User: The site on this target mixes acidic side chains with exposed proline, leucine and aromatic surfaces, so a binder has to cover nonpolar patches without stranding the polar groups beside them. The target is the bacterial divalent-cation tolerance protein CutA, and the binder is a 90-residue minibinder.

Target sequence: MNKNHHLAVYCTCPDENTAEGMAQTLVEEGLSACINIVPTVKSVYRWQGKTEAAAESLMIIKIAISNYEKIEQRIVELHPYELPEVIGVPIIAGLEPYLAWLTQPEKES

Starting binder: GRVVLPVEIVEVRREGRARIYTIRINGTELDVLLMQIFYLFNPEEGEFYRARIVRVGDEPKLSVNEDVDLERVRLVPAEDVEAVRARARR

Modelled complex:
């Protein structure tokens, strides 16, 4: 069993255009090698004393765990919400060359 | 790379969990969220530029995929790109 050196970070956005803008910025700044966007999820949540529902978009952001604090801070700075959803889930196993690529995405071969 | 430019902010308001910016460029206005992709269209060139509002410090700025003369472009929401393209071919 490999030790966990990578996270999948989940972050919701108000819509797909916002998720795309966020994802492009985070990848261009070298904070993540790869971000998947699920165009539509249904979110049900408590906000200001009410239960609300919305269609949102979900980013699945793959990072080396050492980048978590930096990417969290950057997401908070960029995100249109006052309290963005940002949670890390450990990647406990993966294809070794892919995991290595996540750590050094700018490397060409 | 990306170019960061000043932008006129007409209004900032809250809607639900999000802050909405009303921006104005060359007589056109658009309501956008921070980081939400929209387009600038140059009718003289027939070209679209991908843009978004970013925060630099506490100040909202326009981020565009390449340098652009703001006096020569109009704001276009993403859903209107194909209609604007069709009219430009006339």
């Amino acid at each position: 069993m490999n030790k966990n050196h990578h996270l999948a970070v989940y972050c919701t956005c108000p819509d797909e255009n916002t998720a795309e803008g966020m994802a492009q910025t985070l990848v261009e700044e070298g904070l993540s090698a790869c971000i998947n966007i699920v165009p539509t999820v249904k979110s049900v949540y408590r906000w200001q004393g009410k239960t609300e529902a919305a269609a949102e978009s979900l980013m699945i952001i793959k990072i080396a765990i050492s980048n978590y604090e930096k990417i969290e801070q950057r997401i908070v700075e960029l995100h249109p919400y006052e309290l963005p959803e940002v949670i890390g889930v450990p990647i406990i196993a993966g294809l070794e060359p892919y995991l290595a690529w996540l750590t050094q995405p700018e490397k060409e071969s | 790379g990306r170019v960061v430019l000043p932008v006129e902010i007409v209004e900032v308001r809250r809607e639900g969990r999000a802050r909405i910016y009303t921006i104005r460029i060359n007589g056109t206005e658009l309501d956008v969220l921070l980081m939400q992709i929209f387009y600038l269209f140059n009718p003289e060139e027939g070209e679209f530029y991908r843009a978004r509002i970013v925060r630099v410090g506490d100040e909202p700025k326009l981020s565009v995929n390449e340098d652009v003369d703001l006096e020569r472009v109009r704001l276009v929401p993403a859903e209107d790109v194909e209609a604007v393209r069709a009219r430009a071919r006339r």

How do they meet?

Expert: The binder's loop from Leu33 to Ile37 lies against target Pro14, Leu78, Pro80 and the helix bearing Met22. Binder Arg17 and Ala18 meet target Tyr81, and other arginines supply polar contacts. All structures and outcomes here are computed rather than measured, with each effect drawn from comparing predicted interfaces.

User: Can you tell me whether L33I with M35E improves predicted affinity?

Expert: No, predicted affinity drops. In the parent sequence, binder Leu33 rests on target Pro14 and Pro80, and Met35 on target Met22, Thr25 and Leu78. The variant has no reliable pose. A charge in that largely nonpolar patch may be costly, but the two mutations are not separated.

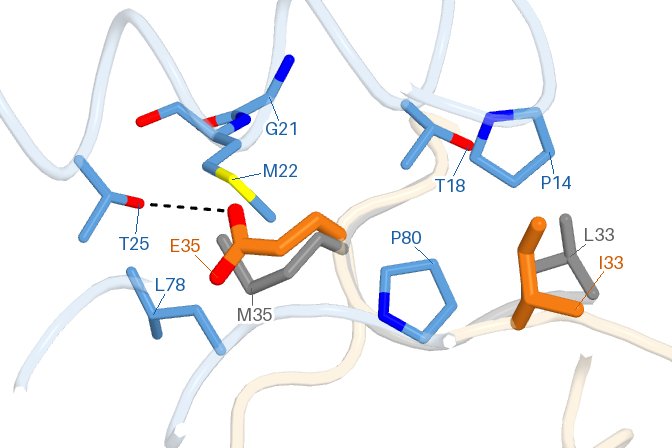
M35E and L33I near target Pro14, Met22, Leu78 and Pro80, with old side chains gray, new ones orange and target residues blue. In every panel, a dashed line is a polar contact in that particular model; some don't hold up in repeat predictions, and the text doesn't count them.

User: Is predicted binding lower or higher after R17L and R50Q?

Expert: Neither; it is predicted to be essentially the same, so the parent sequence stays. Binder Leu17 keeps the packing on target Trp47 and Tyr81 and gains a backbone hydrogen bond to Glu82, but loses arginine's bonds to Tyr45, Tyr81 and Glu56. Binder Gln50 only grazes target Gln24, formerly a hydrogen-bond partner. Binder Arg14 and Arg19 also lose contacts, so the steady result is not fully explained.

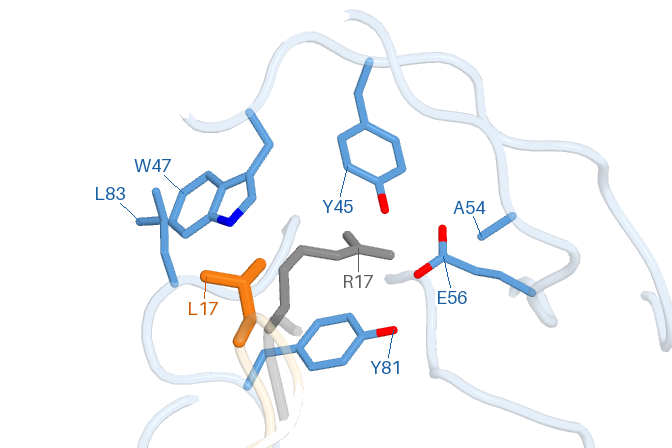
R17L beside target Tyr45, Trp47, Glu56 and Tyr81.

User: Does the A18G variant represent an improvement in predicted binding?

Expert: No, a predicted regression. Binder Ala18, in the third strand, sits against target Tyr81, and with glycine the binder cannot be placed confidently. Removing the methyl group probably costs packing and loosens the strand.

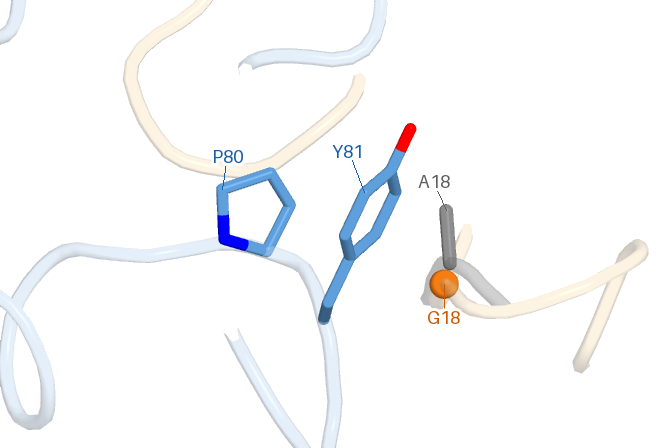
A18G beside target Pro80 and Tyr81.

User: Does L33Y improve predicted affinity?

Expert: Yes, predicted affinity improves greatly, and this variant becomes the parent sequence. Binder Tyr33 keeps leucine's contacts with target Pro14 and Pro80 and also reaches Asp15. Aromatic faces pack well against proline rings, which plausibly explains the gain.

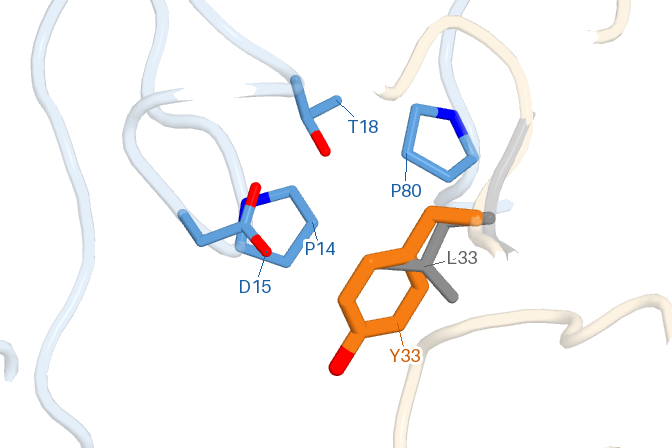
L33Y among target Pro14, Asp15 and Pro80.

User: Is modelled binding lower or higher after R14H and M35I?

Expert: Much lower in the model, with no dependable pose. Histidine is unlikely to keep binder Arg14's salt bridge to target Glu82, and branched isoleucine may fit poorly where flexible Met35 lies against target Met22 and Leu78. Either could be responsible.

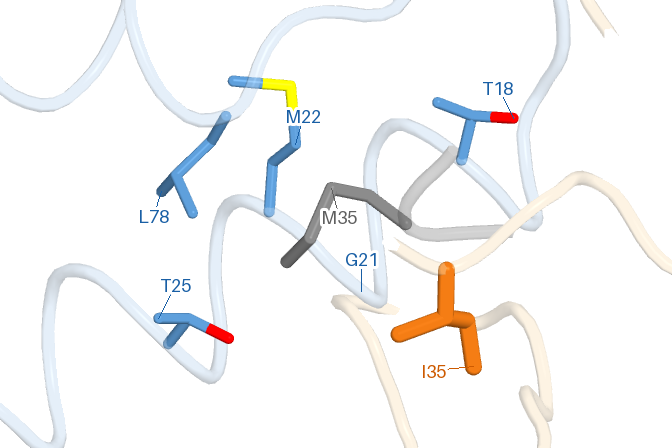
M35I, laid onto the earlier design's pose, near target Met22, Thr25 and Leu78.

User: Is the variant with A18G and R52M an improvement?

Expert: No, a large predicted regression, and its placement is uncertain. Methionine cannot reproduce binder Arg52's hydrogen bonds to target Thr25 and the Gly21 backbone, while glycine again removes the methyl against target Tyr81. A18G is already unfavorable alone, so the share due to R52M is unclear.

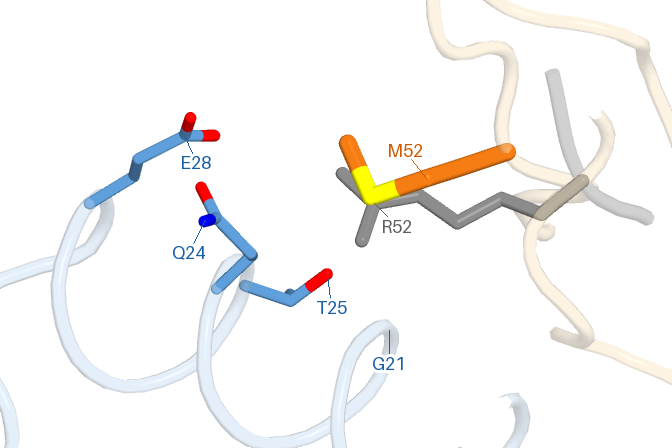
R52M near target Gly21, Gln24 and Thr25.

User: Can you tell me whether E45S with R52H improves computed affinity?

Expert: Yes, computed affinity improves, and both mutations enter the parent sequence. Binder loop position 45 has no lasting target contact before or after. In the sixth strand, His52 only brushes target Thr25, giving up arginine's hydrogen bonds to it and to Gly21. These contacts do not explain the gain.

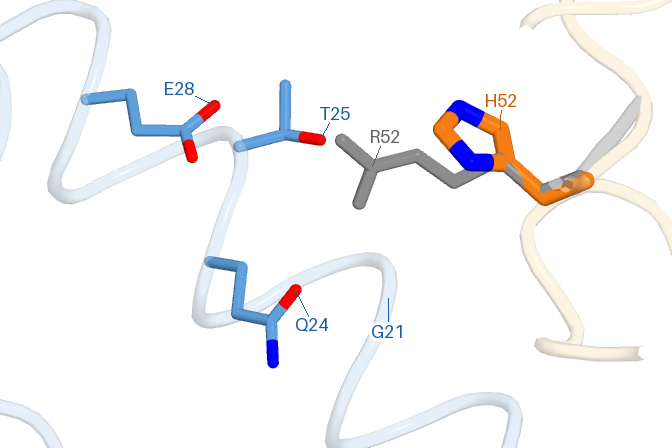
R52H near target Gly21, Gln24 and Thr25.

User: Is predicted binding lower or higher after A18Y?

Expert: It is predicted to be much lower. Binder Ala18's contact with target Tyr81 gives way to a complex with no trustworthy pose. A space that suits a methyl group probably cannot hold a phenol ring.

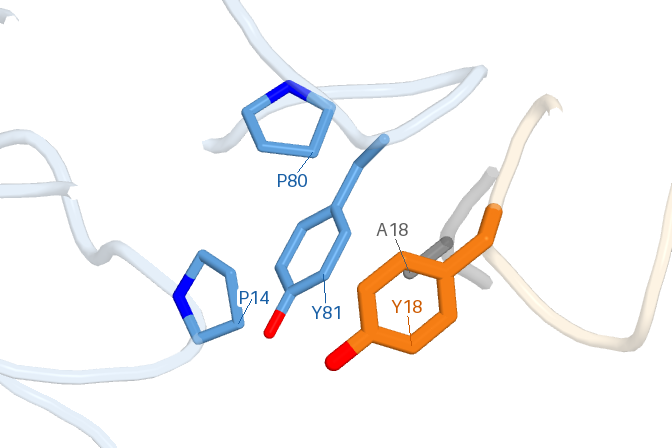
A18Y near target Pro14, Pro80 and Tyr81.

User: Does the Q36A variant represent an improvement?

Expert: No; predicted binding is neither better nor worse, and Gln36 stays. Alanine in this binder loop loses the hydrogen bond to target Asp15 but still touches Asn17 and Thr18. That bond may add little because water can satisfy the same groups.

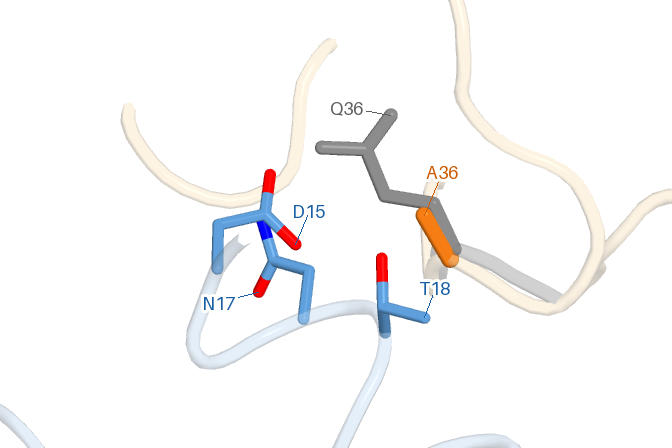
Q36A beside target Asp15, Asn17 and Thr18.

User: Do L34M and M35S together improve predicted affinity?

Expert: Yes, predicted affinity improves, and both are carried forward. Binder Met34 keeps leucine's contact with target Leu78 but leaves Pro80. Binder Ser35 still touches target Met22, trading packing on Thr25 and Leu78 for a hydrogen bond to the Leu78 backbone. Elsewhere, binder Arg2 and Arg50 gain salt bridges to target Glu29 and Glu20, and binder Ile37 adds packing against target Asn17. The binder may be settling differently, though neither mutation can take sole credit.

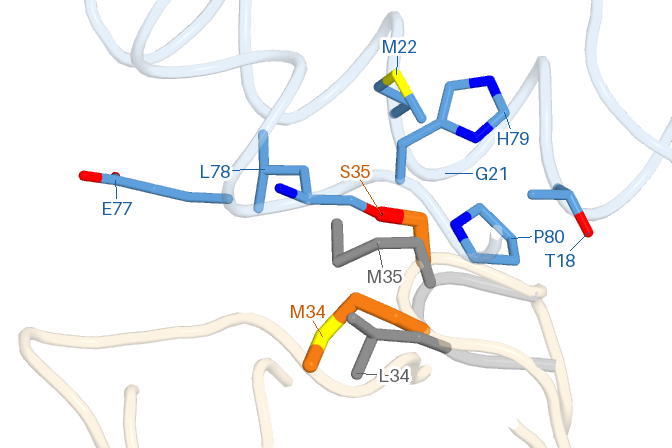
M35S and L34M near target Met22, Leu78 and Pro80.

User: Is computed binding lower or higher after A18V?

Expert: Computed binding is lower. Binder Val18 lies against target Tyr81 just as alanine does, so the contacts show no cause. Taken with glycine and tyrosine, the result suggests that a methyl group is about the size this spot accepts.

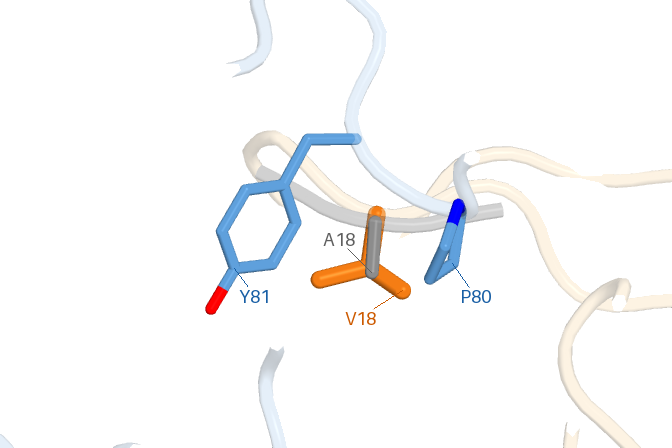
A18V beside target Pro80 and Tyr81.

User: Is the Y33V variant an improvement?

Expert: No, a large predicted regression. Binder Tyr33 spans target Pro14 and Pro80, whereas valine reaches only Pro80. Binder Gln36 also loses its hydrogen bond to target Asp15 and its contact with Thr18. The ring seems both to cover the prolines and to position the neighboring loop.

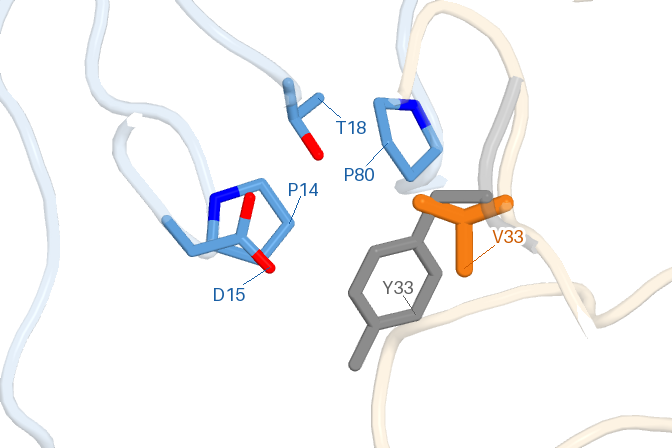
Y33V among target Pro14, Asp15, Thr18 and Pro80.

User: Can you tell me whether R50E improves predicted affinity?

Expert: No, predicted affinity is steady, and Arg50 stays. Binder Glu50 keeps the hydrogen bond to target Gln24, but puts a like charge near Glu20 in place of a salt bridge. Binder Arg2, Ile37 and His52 also lose contacts with target Glu29, Asn17 and Thr25, respectively. Water may screen the charges, but the contacts do not account for such tolerance.

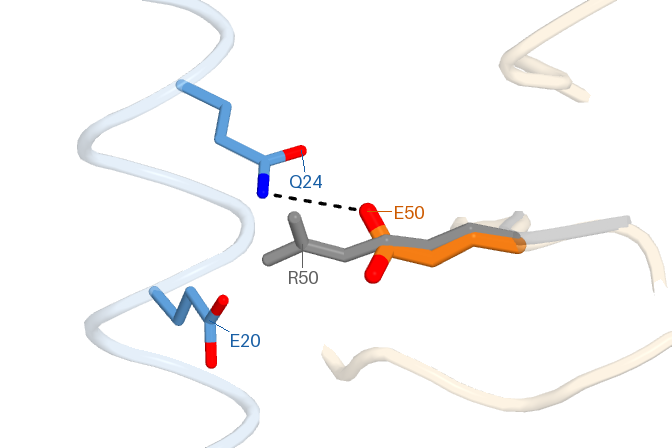
R50E beside target Glu20 and Gln24.

User: Is modelled binding lower or higher after Y33W and S35A?

Expert: Modelled binding is far lower, and no convincing pose emerges. Tryptophan may be too bulky for binder Tyr33's place on target Pro14 and Pro80, and alanine lacks the hydroxyl that Ser35 offers to the target's Leu78 backbone. Their effects cannot be told apart.

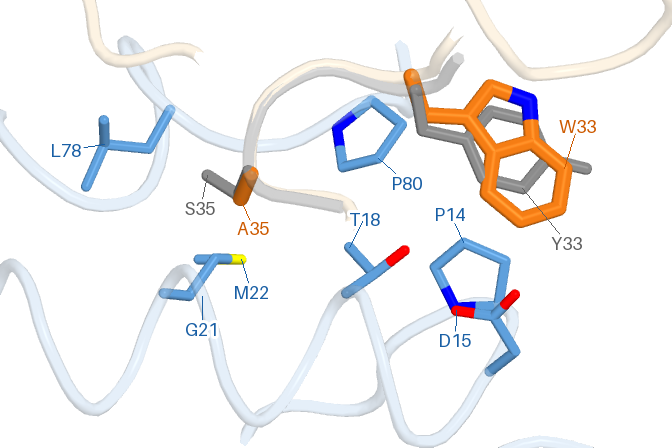
S35A and Y33W near target Pro14, Met22, Leu78 and Pro80.

User: Does the variant with A18Y and S35I represent an improvement?

Expert: No, a large predicted regression, with the binder's position unresolved. Tyrosine probably crowds target Tyr81, and isoleucine cannot make serine's side-chain bond to target Leu78. A18Y alone is very damaging in an earlier parent sequence, so this says little about S35I.

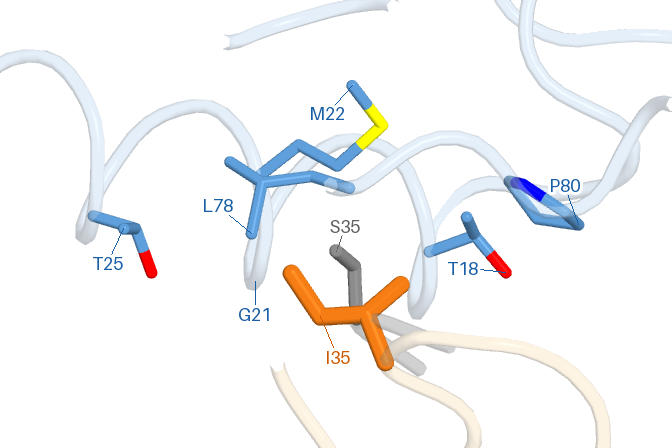
S35I near target Met22, Thr25 and Leu78.

User: Does R55H improve computed affinity?

Expert: No, computed affinity holds steady, and Arg55 is retained. Binder His55, in the sixth strand, keeps the backbone hydrogen bond to target Arg74 and the packing against Glu77. Only arginine's bond to the Glu77 backbone goes, which suggests that it is dispensable.

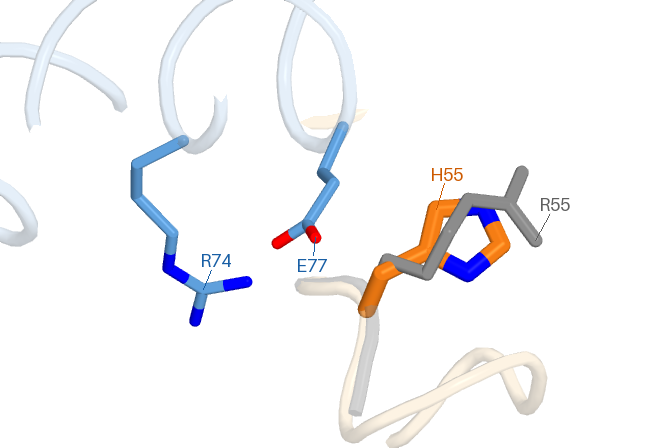
R55H beside target Arg74 and Glu77.

User: Is predicted binding lower or higher after R2Y and M34N?

Expert: Predicted binding is much lower. Binder Tyr2 touches target Gln24 in place of arginine's salt bridge to Glu29. Binder Asn34 still contacts target Leu78 and adds a hydrogen bond to its backbone. Binder Arg17 gains a backbone bond to target Glu82, while Arg55 loses its bond to target Glu77. The lost charge pair or poorer nonpolar cover of Leu78 may outweigh the new bonds, but neither mutation is isolated.

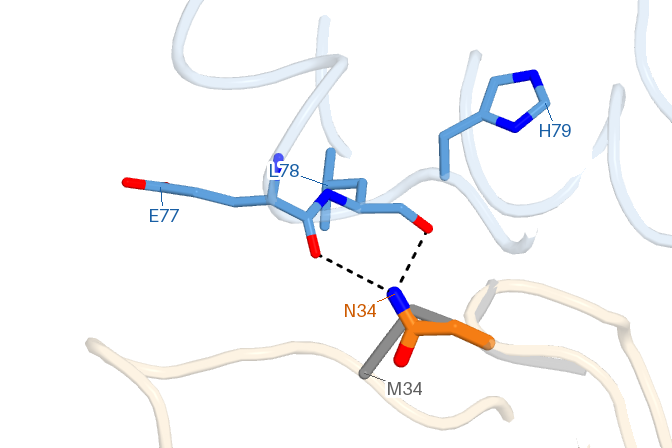
M34N beside target Glu77, Leu78 and His79.

User: Which design is best overall, and what does this target want from a binder?

Expert: The best carries L33Y, L34M, M35S, E45S and R52H. It has a confidently modelled interface and is predicted to bind far better than the start.

Final binder: GRVVLPVEIVEVRREGRARIYTIRINGTELDVYMSQIFYLFNPESGEFYRAHIVRVGDEPKLSVNEDVDLERVRLVPAEDVEAVRARARR

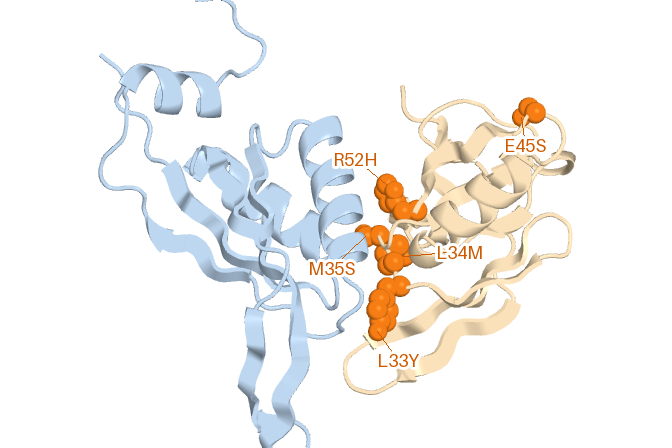
The whole final complex, with the target pale blue, the binder pale orange and side chains that differ from the start as orange spheres.

The predictions most clearly favor tyrosine at binder position 33, across target Pro14 and Pro80, and alanine at position 18, against target Tyr81. As a pair, they favor nonpolar Met34 on target Leu78 and small, polar Ser35 bonded to that residue's backbone. Binder Ser45 and His52 are also favored together, for unclear reasons, although in the final complex His52 hydrogen-bonds to target Gly21 and Thr25.

Around these positions, binder arginines pair with target Glu20, Glu29, Glu56 and Glu82, yet not every polar contact appears essential: the substitutions tried at binder positions 17, 36, 50 and 55 leave predicted binding about level.

The predictions argue against shrinking or enlarging binder Ala18, and against cutting Tyr33 down to valine. With less certainty, because the evidence comes from paired mutations, they also disfavor isoleucine or tryptophan at 33, asparagine at 34, and glutamate, isoleucine or alanine at 35.